# Substitutions in a minibinder against a DUF6950 protein

The target is a DUF6950 domain-containing protein from Sphingomonadales. Its binding site spans helices, strands and loops, and mixes hydrophobic side chains with charged ones, mostly arginines.

Target sequence: MTRHHDWETRLGAYLRECRDVPFAWGKHDCCTFVGGAVLAMTGVDHIAAFRGHYRTARGAARALRRFGRGTLVKTVTSKAKPIKVALAQRGDVVLVDDGQGGEAVAIVLGAFAVGVGAHGDQEGLIKIERAAWRRAWRVN

Starting binder, 84 residues: SKKEETAAGVKAIFNKEGNITDAQTDFLIQAVKDGQPLNEVDVFIIMFFMDKKSKKRKELLKTIINSPAQDKAVKKLSKFFLAE

Computed backbone of the complex, before any changes:
């Protein structure tokens, strides 16, 4: 996959559209948000099989086994190249601690990443500082 | 060149941790006046990380909107934030 020449404009438009979208497992969660951002930047929808196929946190875990590679880390690694966290740049994907012992994904904007709360307990897009980034993947 | 230095300065502001300071905001205002283009992600970073109480928020947004160097999408997003 390769980013569109105007990928930053497309990403920005996508972020604006997502600002007020309510949390919904399988429609607007940390994974579908990141998948939508990658779709906006590259034209490739890595999460097409996941959309609408789960409505709960347990359903999301089952979807990773059914349509992914079993875990979030393995699923993202199957679709994008791992890189050192220090090399993550705007448009790359990061794995972050969700503050509750779990994991979530987010999109790097610069000094911060942006994501959807992992359990739907936060409204809107959340700012995620570099200190929380644990793994990164290059989006080409 | 001076254009390359300005673009590098803008990028450095967006890659630095912490809130955007008033001095950095002054730099951004002047860069936009000098024709530095921004993209929509830049506008999002500015709005997320600028001090919400800054008197320069409206000035920066108006400068972006009135800049001939900015495309329609950037101006539309900036108008959206100005109306907030």
């Amino acid at each position: 996959m390769t980013r569109h020449h105007d990928w930053e404009t497309r990403l920005g438009a996508y972020l604006r559209e997502c600002r007020d979208v309510p949390f919904a497992w399988g429609k607007h969660d940390c994974c579908t948000f990141v998948g939508g951002a990658v779709l906006a930047m590259t034209g490739v929808d890595h999460i097409a099989a996941f959309r609408g196929h789960y409505r709960t946190a347990r359903g999301a875990a089952r979807a990773l086994r059914r349509f992914g590679r079993g875990t979030l880390v393995k699923t993202v690694t199957s679709k994008a190249k791992p890189i050192k966290v220090a090399l993550a740049q705007r448009g790359d994907v990061v794995l972050v601690d969700d503050g509750q012992g779990g994991e979530a994904v987010a999109i790097v904007l610069g000094a911060f990443a942006v994501g959807v709360g992992a359990h739907g307990d936060q409204e809107g897009l959340i700012k995620i500082e570099r200190a929380a980034w644990r793994r990164a993947w290059r989006v080409n | 060149s001076k254009k390359e230095e300005t673009a590098a300065g803008v990028k450095a502001i967006f890659n630095k941790e912490g809130n955007i300071t008033d001095a950095q905001t002054d730099f951004l205002i002047q860069a936009v006046k000098d024709g530095q283009p921004l993209n929509e992600v830049d506008v999002f970073i500015i709005m997320f990380f600028m001090d919400k109480k800054s008197k320069k928020r409206k000035e920066l947004l108006k400068t972006i909107i009135n800049s001939p160097a900015q495309d329609k999408a950037v101006k539309k997003l900036s108008k959206f934030f100005l109306a907030e």

The binder's third helix lies against target Leu11, Leu15, Leu109 and Phe112, while its fifth helix meets target Arg16 and Arg19. All structures and effects on binding described here come from computation, not experiment. Each trial modifies the best design so far, called the parent.

## Trial 1: glutamate 17 to aspartate, glutamate 40 to lysine

In the starting binder, loop residue Glu17 rests against target Arg130, and Glu40, in the third helix, covers target Gly12. Computed binding goes down with these substitutions, and the variant cannot be placed reliably. A lysine near target Arg16 may be repelled, although the shorter side chain at 17 could also contribute.

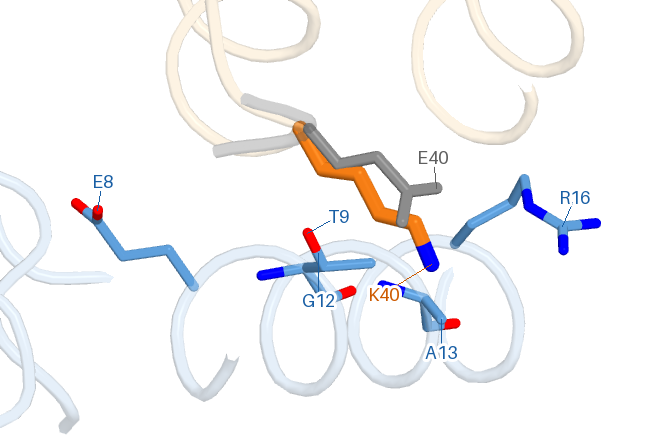
Glutamate 40 to lysine, overlaid on the parent's pose, with the old side chain gray, the new one orange, and target residues including Gly12 and Arg16 blue. Dashes in these pictures mark polar contacts in a single prediction; the description keeps to bonds found in a majority of the models.

## Trial 2: glutamate 17 to glutamine, aspartate 42 to tryptophan

Both binder acids face target arginines: Glu17 touches Arg130, and Asp42, in the third helix, forms a salt bridge with Arg90. The variant is predicted to bind more weakly. Its pose is uncertain, but tryptophan cannot replace the charge pairing and may be too bulky.

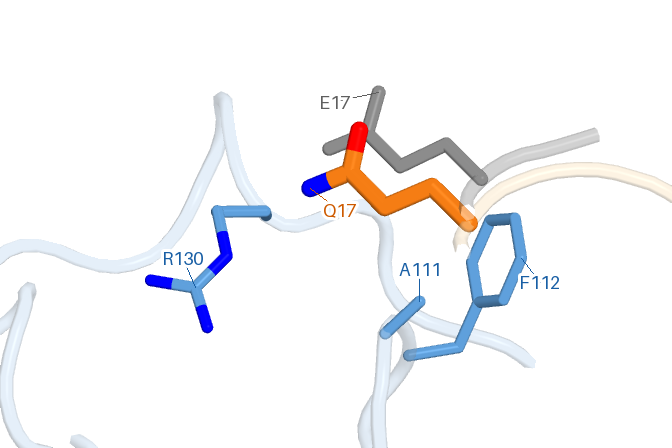
Glutamate 17 to glutamine, beside target Ala111, Phe112 and Arg130.

## Trial 3: glutamate 17 to glutamine, asparagine 39 to glycine, leucine 77 to phenylalanine

Binder Glu17 meets target Arg130, loop residue Asn39 hydrogen-bonds to target Glu8, and Leu77, in the fifth helix, leans on target Arg16. Computed binding stays about level, and the parent is kept. Gln17 and Phe77 retain those partners, while Gly39 lets go. Binder Phe14 loses its backbone bond to target Ala111, and binder Phe44 replaces Val41 against target Leu109. Since Gln17 appears tolerated, Trp42 probably explains trial 2.

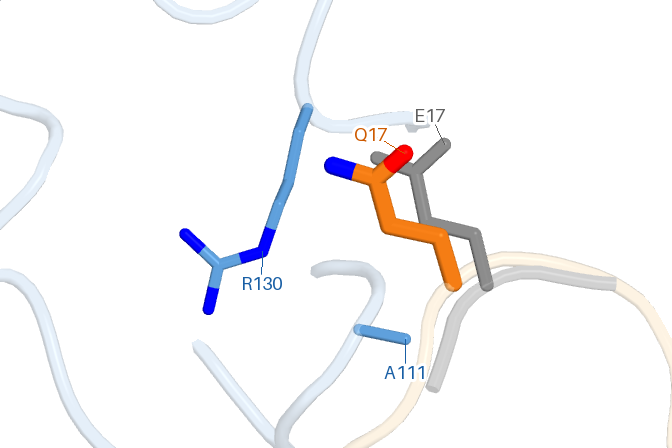
Glutamate 17 to glutamine, with target Ala111 and Arg130.

## Trial 4: phenylalanine 80 to tyrosine, phenylalanine 81 to leucine

In the binder's fifth helix, Phe80 lies against target Arg19, which Phe81 only grazes. Predicted binding is essentially unchanged, so the parent stays. Both new residues merely brush Arg19, but binder Met47 now reaches it and binder Phe44 gains target Leu109, perhaps in compensation.

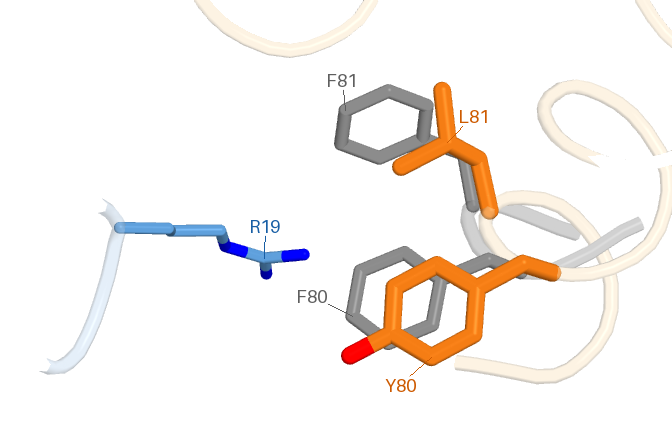
Phenylalanine 80 to tyrosine and phenylalanine 81 to leucine, near target Arg19.

## Trial 5: isoleucine 45 to serine, phenylalanine 49 to arginine

Along the binder's third helix, Ile45 contacts target Leu109, and Phe49 contacts target Phe112 and Lys127. By the model, the variant is about as likely to bind as the parent, which is retained. Ser45 skims target Arg90 and Phe112, and Arg49 still rests on Phe112. Neither hydrophobic side chain seems essential.

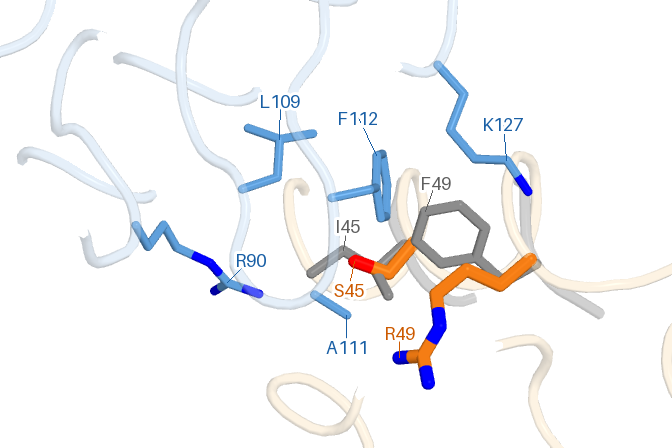
Isoleucine 45 to serine and phenylalanine 49 to arginine, among target Arg90, Leu109, Phe112 and Lys127.

## Trial 6: lysine 16 to glycine, valine 41 to isoleucine, phenylalanine 80 to lysine

Binder Lys16, in a loop, grazes target Ala111. Val41, in the third helix, nestles among target Leu11, Arg90 and Leu109, and Phe80 meets target Arg19. Weaker binding is predicted, without a dependable pose. Isoleucine may crowd the valine's niche, or glycine may loosen the loop.

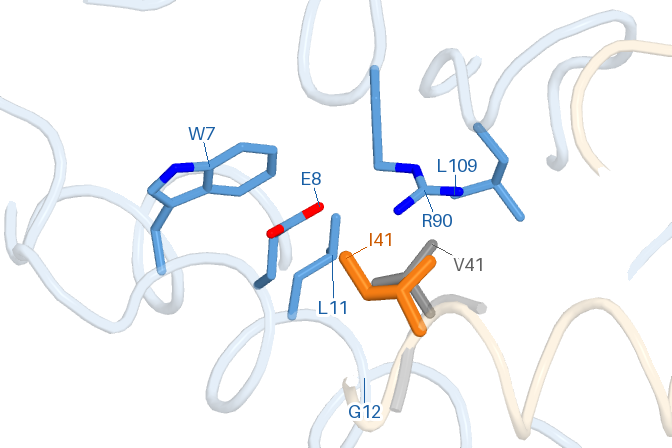
Valine 41 to isoleucine, among target Leu11, Arg90 and Leu109.

## Trial 7: asparagine 15 to isoleucine, glutamate 17 to valine, glycine 18 to tyrosine

Asn15, in the binder's first helix, lightly touches target Gly110 and Ala111. In the following loop, Glu17 meets target Arg130 and Gly18 has no lasting partner. Computed binding goes down sharply. No reliable pose shows why, but branched and bulky residues may distort a turn that relies on glycine's flexibility.

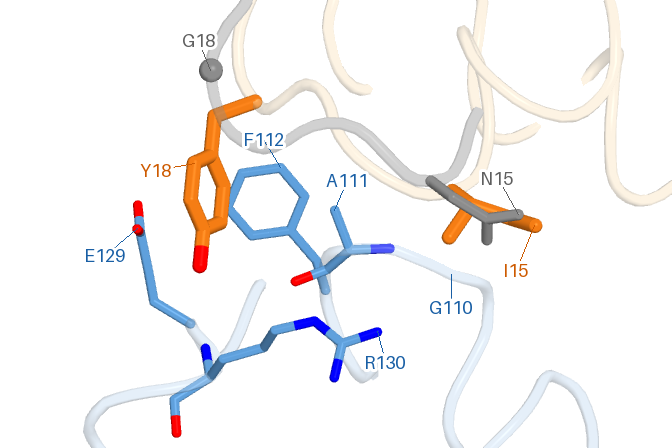
Asparagine 15 to isoleucine and glycine 18 to tyrosine, overlaid on the parent's pose near target Ala111, Phe112 and Arg130.

## Trial 8: lysine 16 to alanine, isoleucine 45 to serine, phenylalanine 81 to tyrosine

Binder Ile45 sits against target Leu109, whereas Lys16 and Phe81 only skim target Ala111 and Arg19, respectively. This variant is predicted to bind more tightly and becomes the parent.

The new side chains make only slight contact, and the gains appear elsewhere. Binder Asn19 hydrogen-bonds to target Lys127, binder Phe48 reaches target Ile126, and binder Phe44 takes over target Leu109 from Val41. Together, the substitutions may let the binder settle closer to the target's strands.

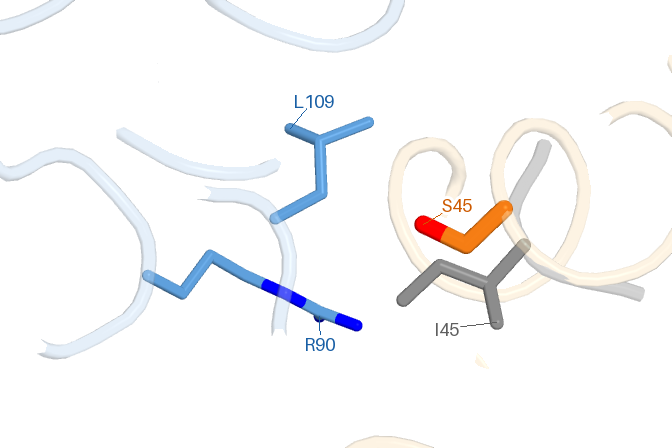
Isoleucine 45 to serine, beside target Arg90 and Leu109.

## Trial 9: aspartate 42 to proline, phenylalanine 48 to leucine, phenylalanine 80 to isoleucine

Binder Asp42 pairs with target Arg90, despite the like charge of target Glu8 nearby. Phe48, in the third helix, spans target Val114, Leu125, Ile126 and Lys127, and Phe80 meets target Arg19. The model makes this variant far less likely to bind and leaves its placement unresolved. Proline removes the salt bridge and may disturb the helix, while leucine probably covers the strands less fully than a ring.

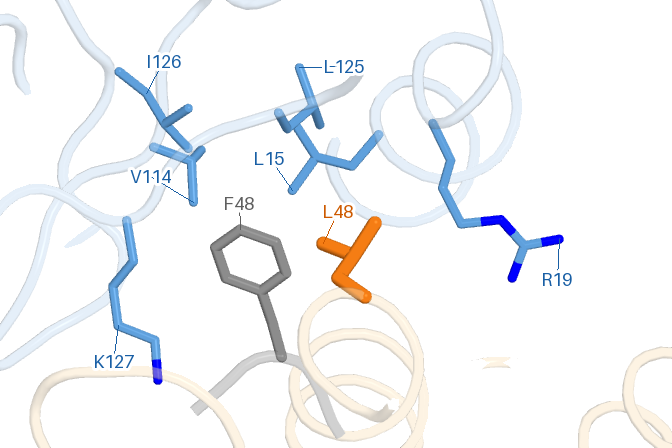
Phenylalanine 48 to leucine, with target Val114, Leu125, Ile126 and Lys127.

## Trial 10: glycine 18 to asparagine, phenylalanine 48 to isoleucine, tyrosine 81 to arginine

Binder Gly18 brushes target Phe112 and Glu129, Phe48 covers the target's strands, and Tyr81 grazes target Arg19. Predicted binding falls steeply, and no trustworthy pose emerges. The loss echoes trials 7 and 9, suggesting that Gly18, Phe48 or both matter. Arg81 also adds positive charge near a target arginine.

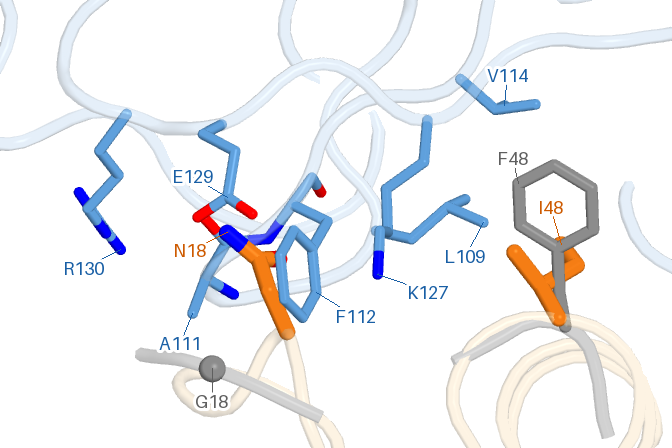
Phenylalanine 48 to isoleucine and glycine 18 to asparagine, overlaid on the parent's pose near target Phe112, Val114, Lys127 and Glu129.

## Trial 11: phenylalanine 14 to leucine, glutamine 30 to lysine, valine 41 to isoleucine

Phe14, in the binder's first helix, shares a backbone hydrogen bond with target Ala111. Gln30, in the second helix, has no steady target partner, and Val41 contacts target Glu8, Leu11 and Arg90. Computed binding goes down. Leu14 lacks the backbone bond and only skims target Phe112 and Lys127, while Ile41 trades Glu8 for target Leu109. The ring at 14 may position the backbone, though Ile41 also accompanies the decline in trial 6.

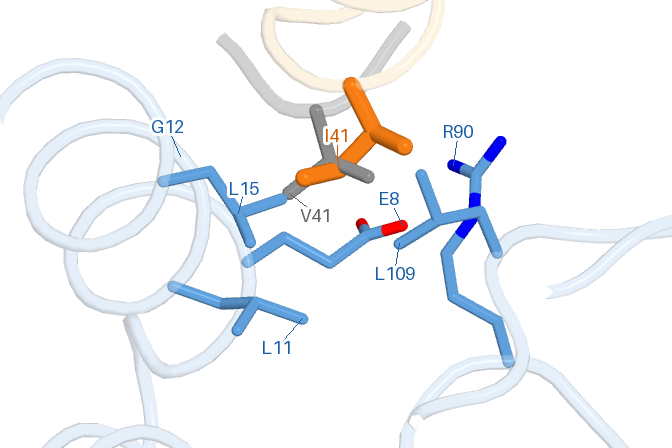
Valine 41 to isoleucine, with target Glu8, Leu11, Arg90 and Leu109.

## Trial 12: glycine 18 to asparagine, asparagine 39 to lysine, phenylalanine 44 to methionine

Binder Gly18 lies near target Phe112, Asn39 bonds to target Glu8, and Phe44, in the third helix, bridges target Leu15 and Leu109. The variant is predicted to bind much more weakly, in no definite orientation. Flexible methionine may fit the leucines less well than a flat ring, but Asn18, shared with trial 10, is also suspect.

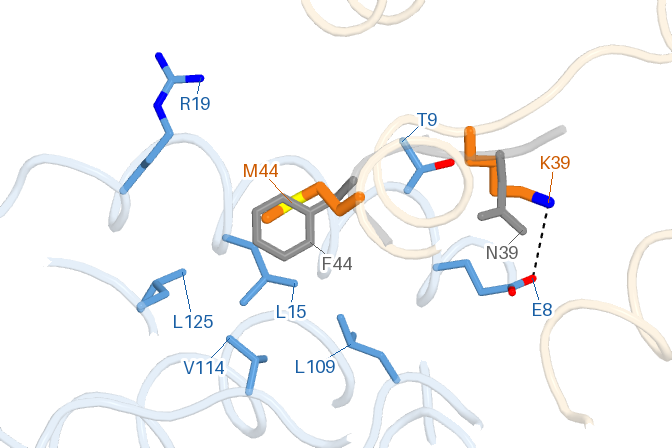
Phenylalanine 44 to methionine and asparagine 39 to lysine, near target Glu8, Leu15 and Leu109.

## Trial 13: aspartate 42 to asparagine, phenylalanine 44 to glutamine, serine 45 to asparagine

In the binder's third helix, Asp42 pairs with target Arg90, Phe44 covers target Leu15 and Leu109, and Ser45 brushes Arg90 and Leu109. With amides at these positions, computed binding drops a long way. The pose is uncertain, but losing both a charge pair and hydrophobic cover is a plausible cause.

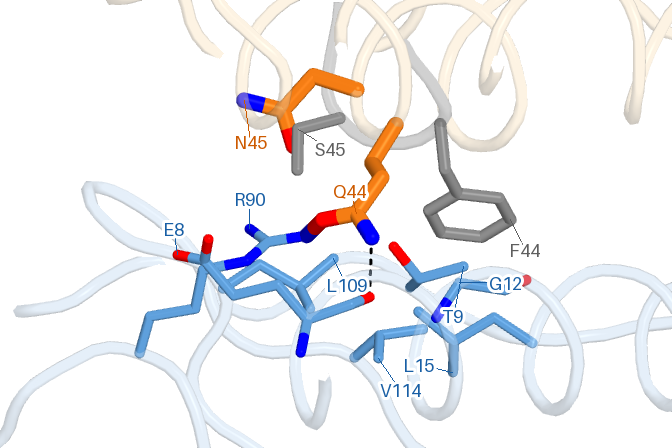
Phenylalanine 44 to glutamine and serine 45 to asparagine, near target Leu15, Arg90 and Leu109.

## Trial 14: phenylalanine 49 to glycine, tyrosine 81 to isoleucine

Binder Phe49 presses against target Leu109, Phe112 and Lys127, while Tyr81 grazes target Arg19. Computed binding goes up sharply, and the variant becomes the parent.

Gly49 scarcely reaches Phe112, and Ile81 has no steady contact. However, binder Phe48 gains target Phe112, Glu40 gains target Arg16, and Val41 recovers Leu109 from Phe44, as packing around target Glu8 loosens. Removing the ring at 49 may let its neighbours seat better, although the effect of Ile81 cannot be separated.

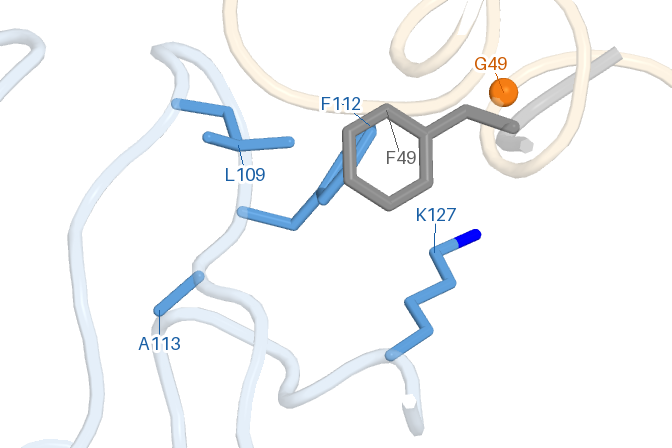
Phenylalanine 49 to glycine, beside target Leu109, Phe112 and Lys127.

## Trial 15: phenylalanine 14 to glutamate, phenylalanine 80 to tyrosine

Binder Phe14 bonds through its backbone to target Ala111, and Phe80 rests on target Arg19. By the model, binding becomes far less likely. Tyr80 keeps its partner, but Glu14 loses the backbone bond, and binder Asn19 releases target Lys127. Because Tyr80 is tolerated in trial 4, the charge or missing ring at 14 is the likelier cause.

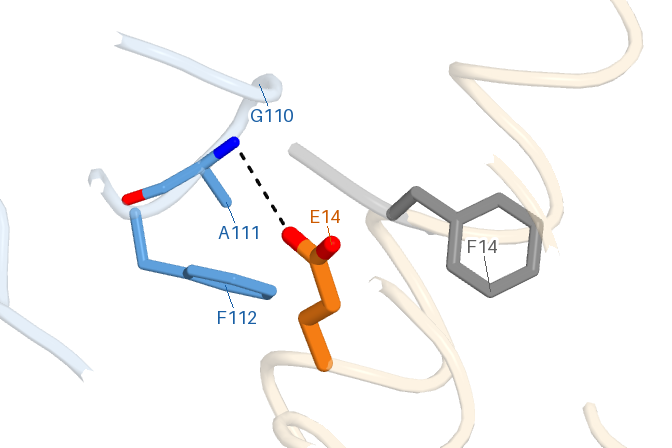
Phenylalanine 14 to glutamate, with the parent overlaid on the new pose near target Gly110, Ala111 and Phe112.

## Trial 16: glutamine 30 to lysine, phenylalanine 80 to lysine

Binder Gln30 makes no lasting target contact, and Phe80 lies against target Arg19. Tighter binding is predicted, and both substitutions are kept. Lys30 remains off the interface and Lys80 only brushes Arg19, so the contacts do not explain the gain.

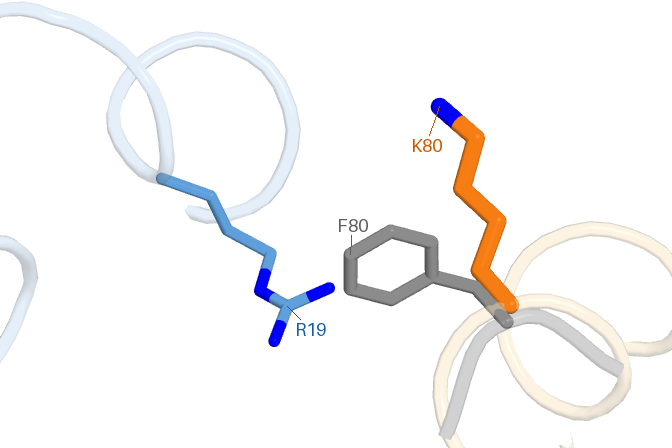
Phenylalanine 80 to lysine, beside target Arg19.

## What the target wants from a binder

The best design comes from trial 16 and is predicted to bind far more tightly than the start, with a confidently modelled interface. It carries Ala16, Lys30, Ser45, Gly49, Lys80 and Ile81.

Final sequence: SKKEETAAGVKAIFNAEGNITDAQTDFLIKAVKDGQPLNEVDVFSIMFGMDKKSKKRKELLKTIINSPAQDKAVKKLSKKILAE

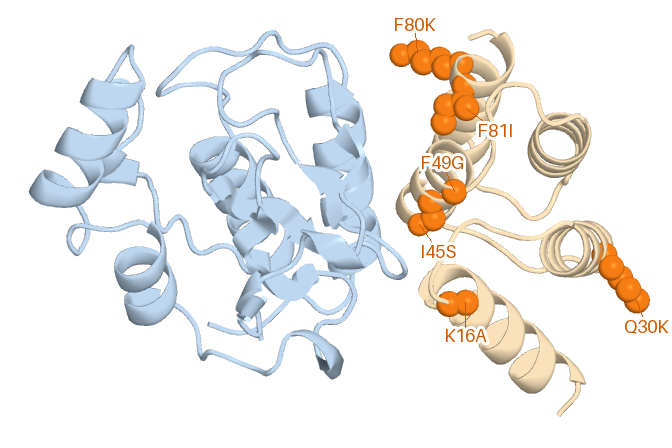
The final complex, with the target pale blue, the binder pale orange and side chains that differ from the start as orange spheres.

Because substitutions come in groups, individual preferences are inferences. The predictions favor a hydrophobic core on the binder's third helix: compact Val41 against target Leu11 and Leu109, aromatic Phe44 over target Leu15, and aromatic Phe48 across target Phe112 and the strands. Around it, acids at binder positions 40 and 42 form salt bridges with target Arg16 and Arg90. Small residues suit binder positions 45 and 49, with Ser45 hydrogen-bonding to Arg90 in the final model.

At the edges, the predictions favor keeping binder Phe14 beside target Ala111, a glycine at 18, and Asn19 bonded to target Lys127. Binder Glu84 pairs with target Arg19, while positions 80 and 81 need no aromatic ring. Changes to avoid, by the model, are replacing the rings at 14, 44 or 48, removing the acids at 40 or 42, and enlarging Gly18 or Val41.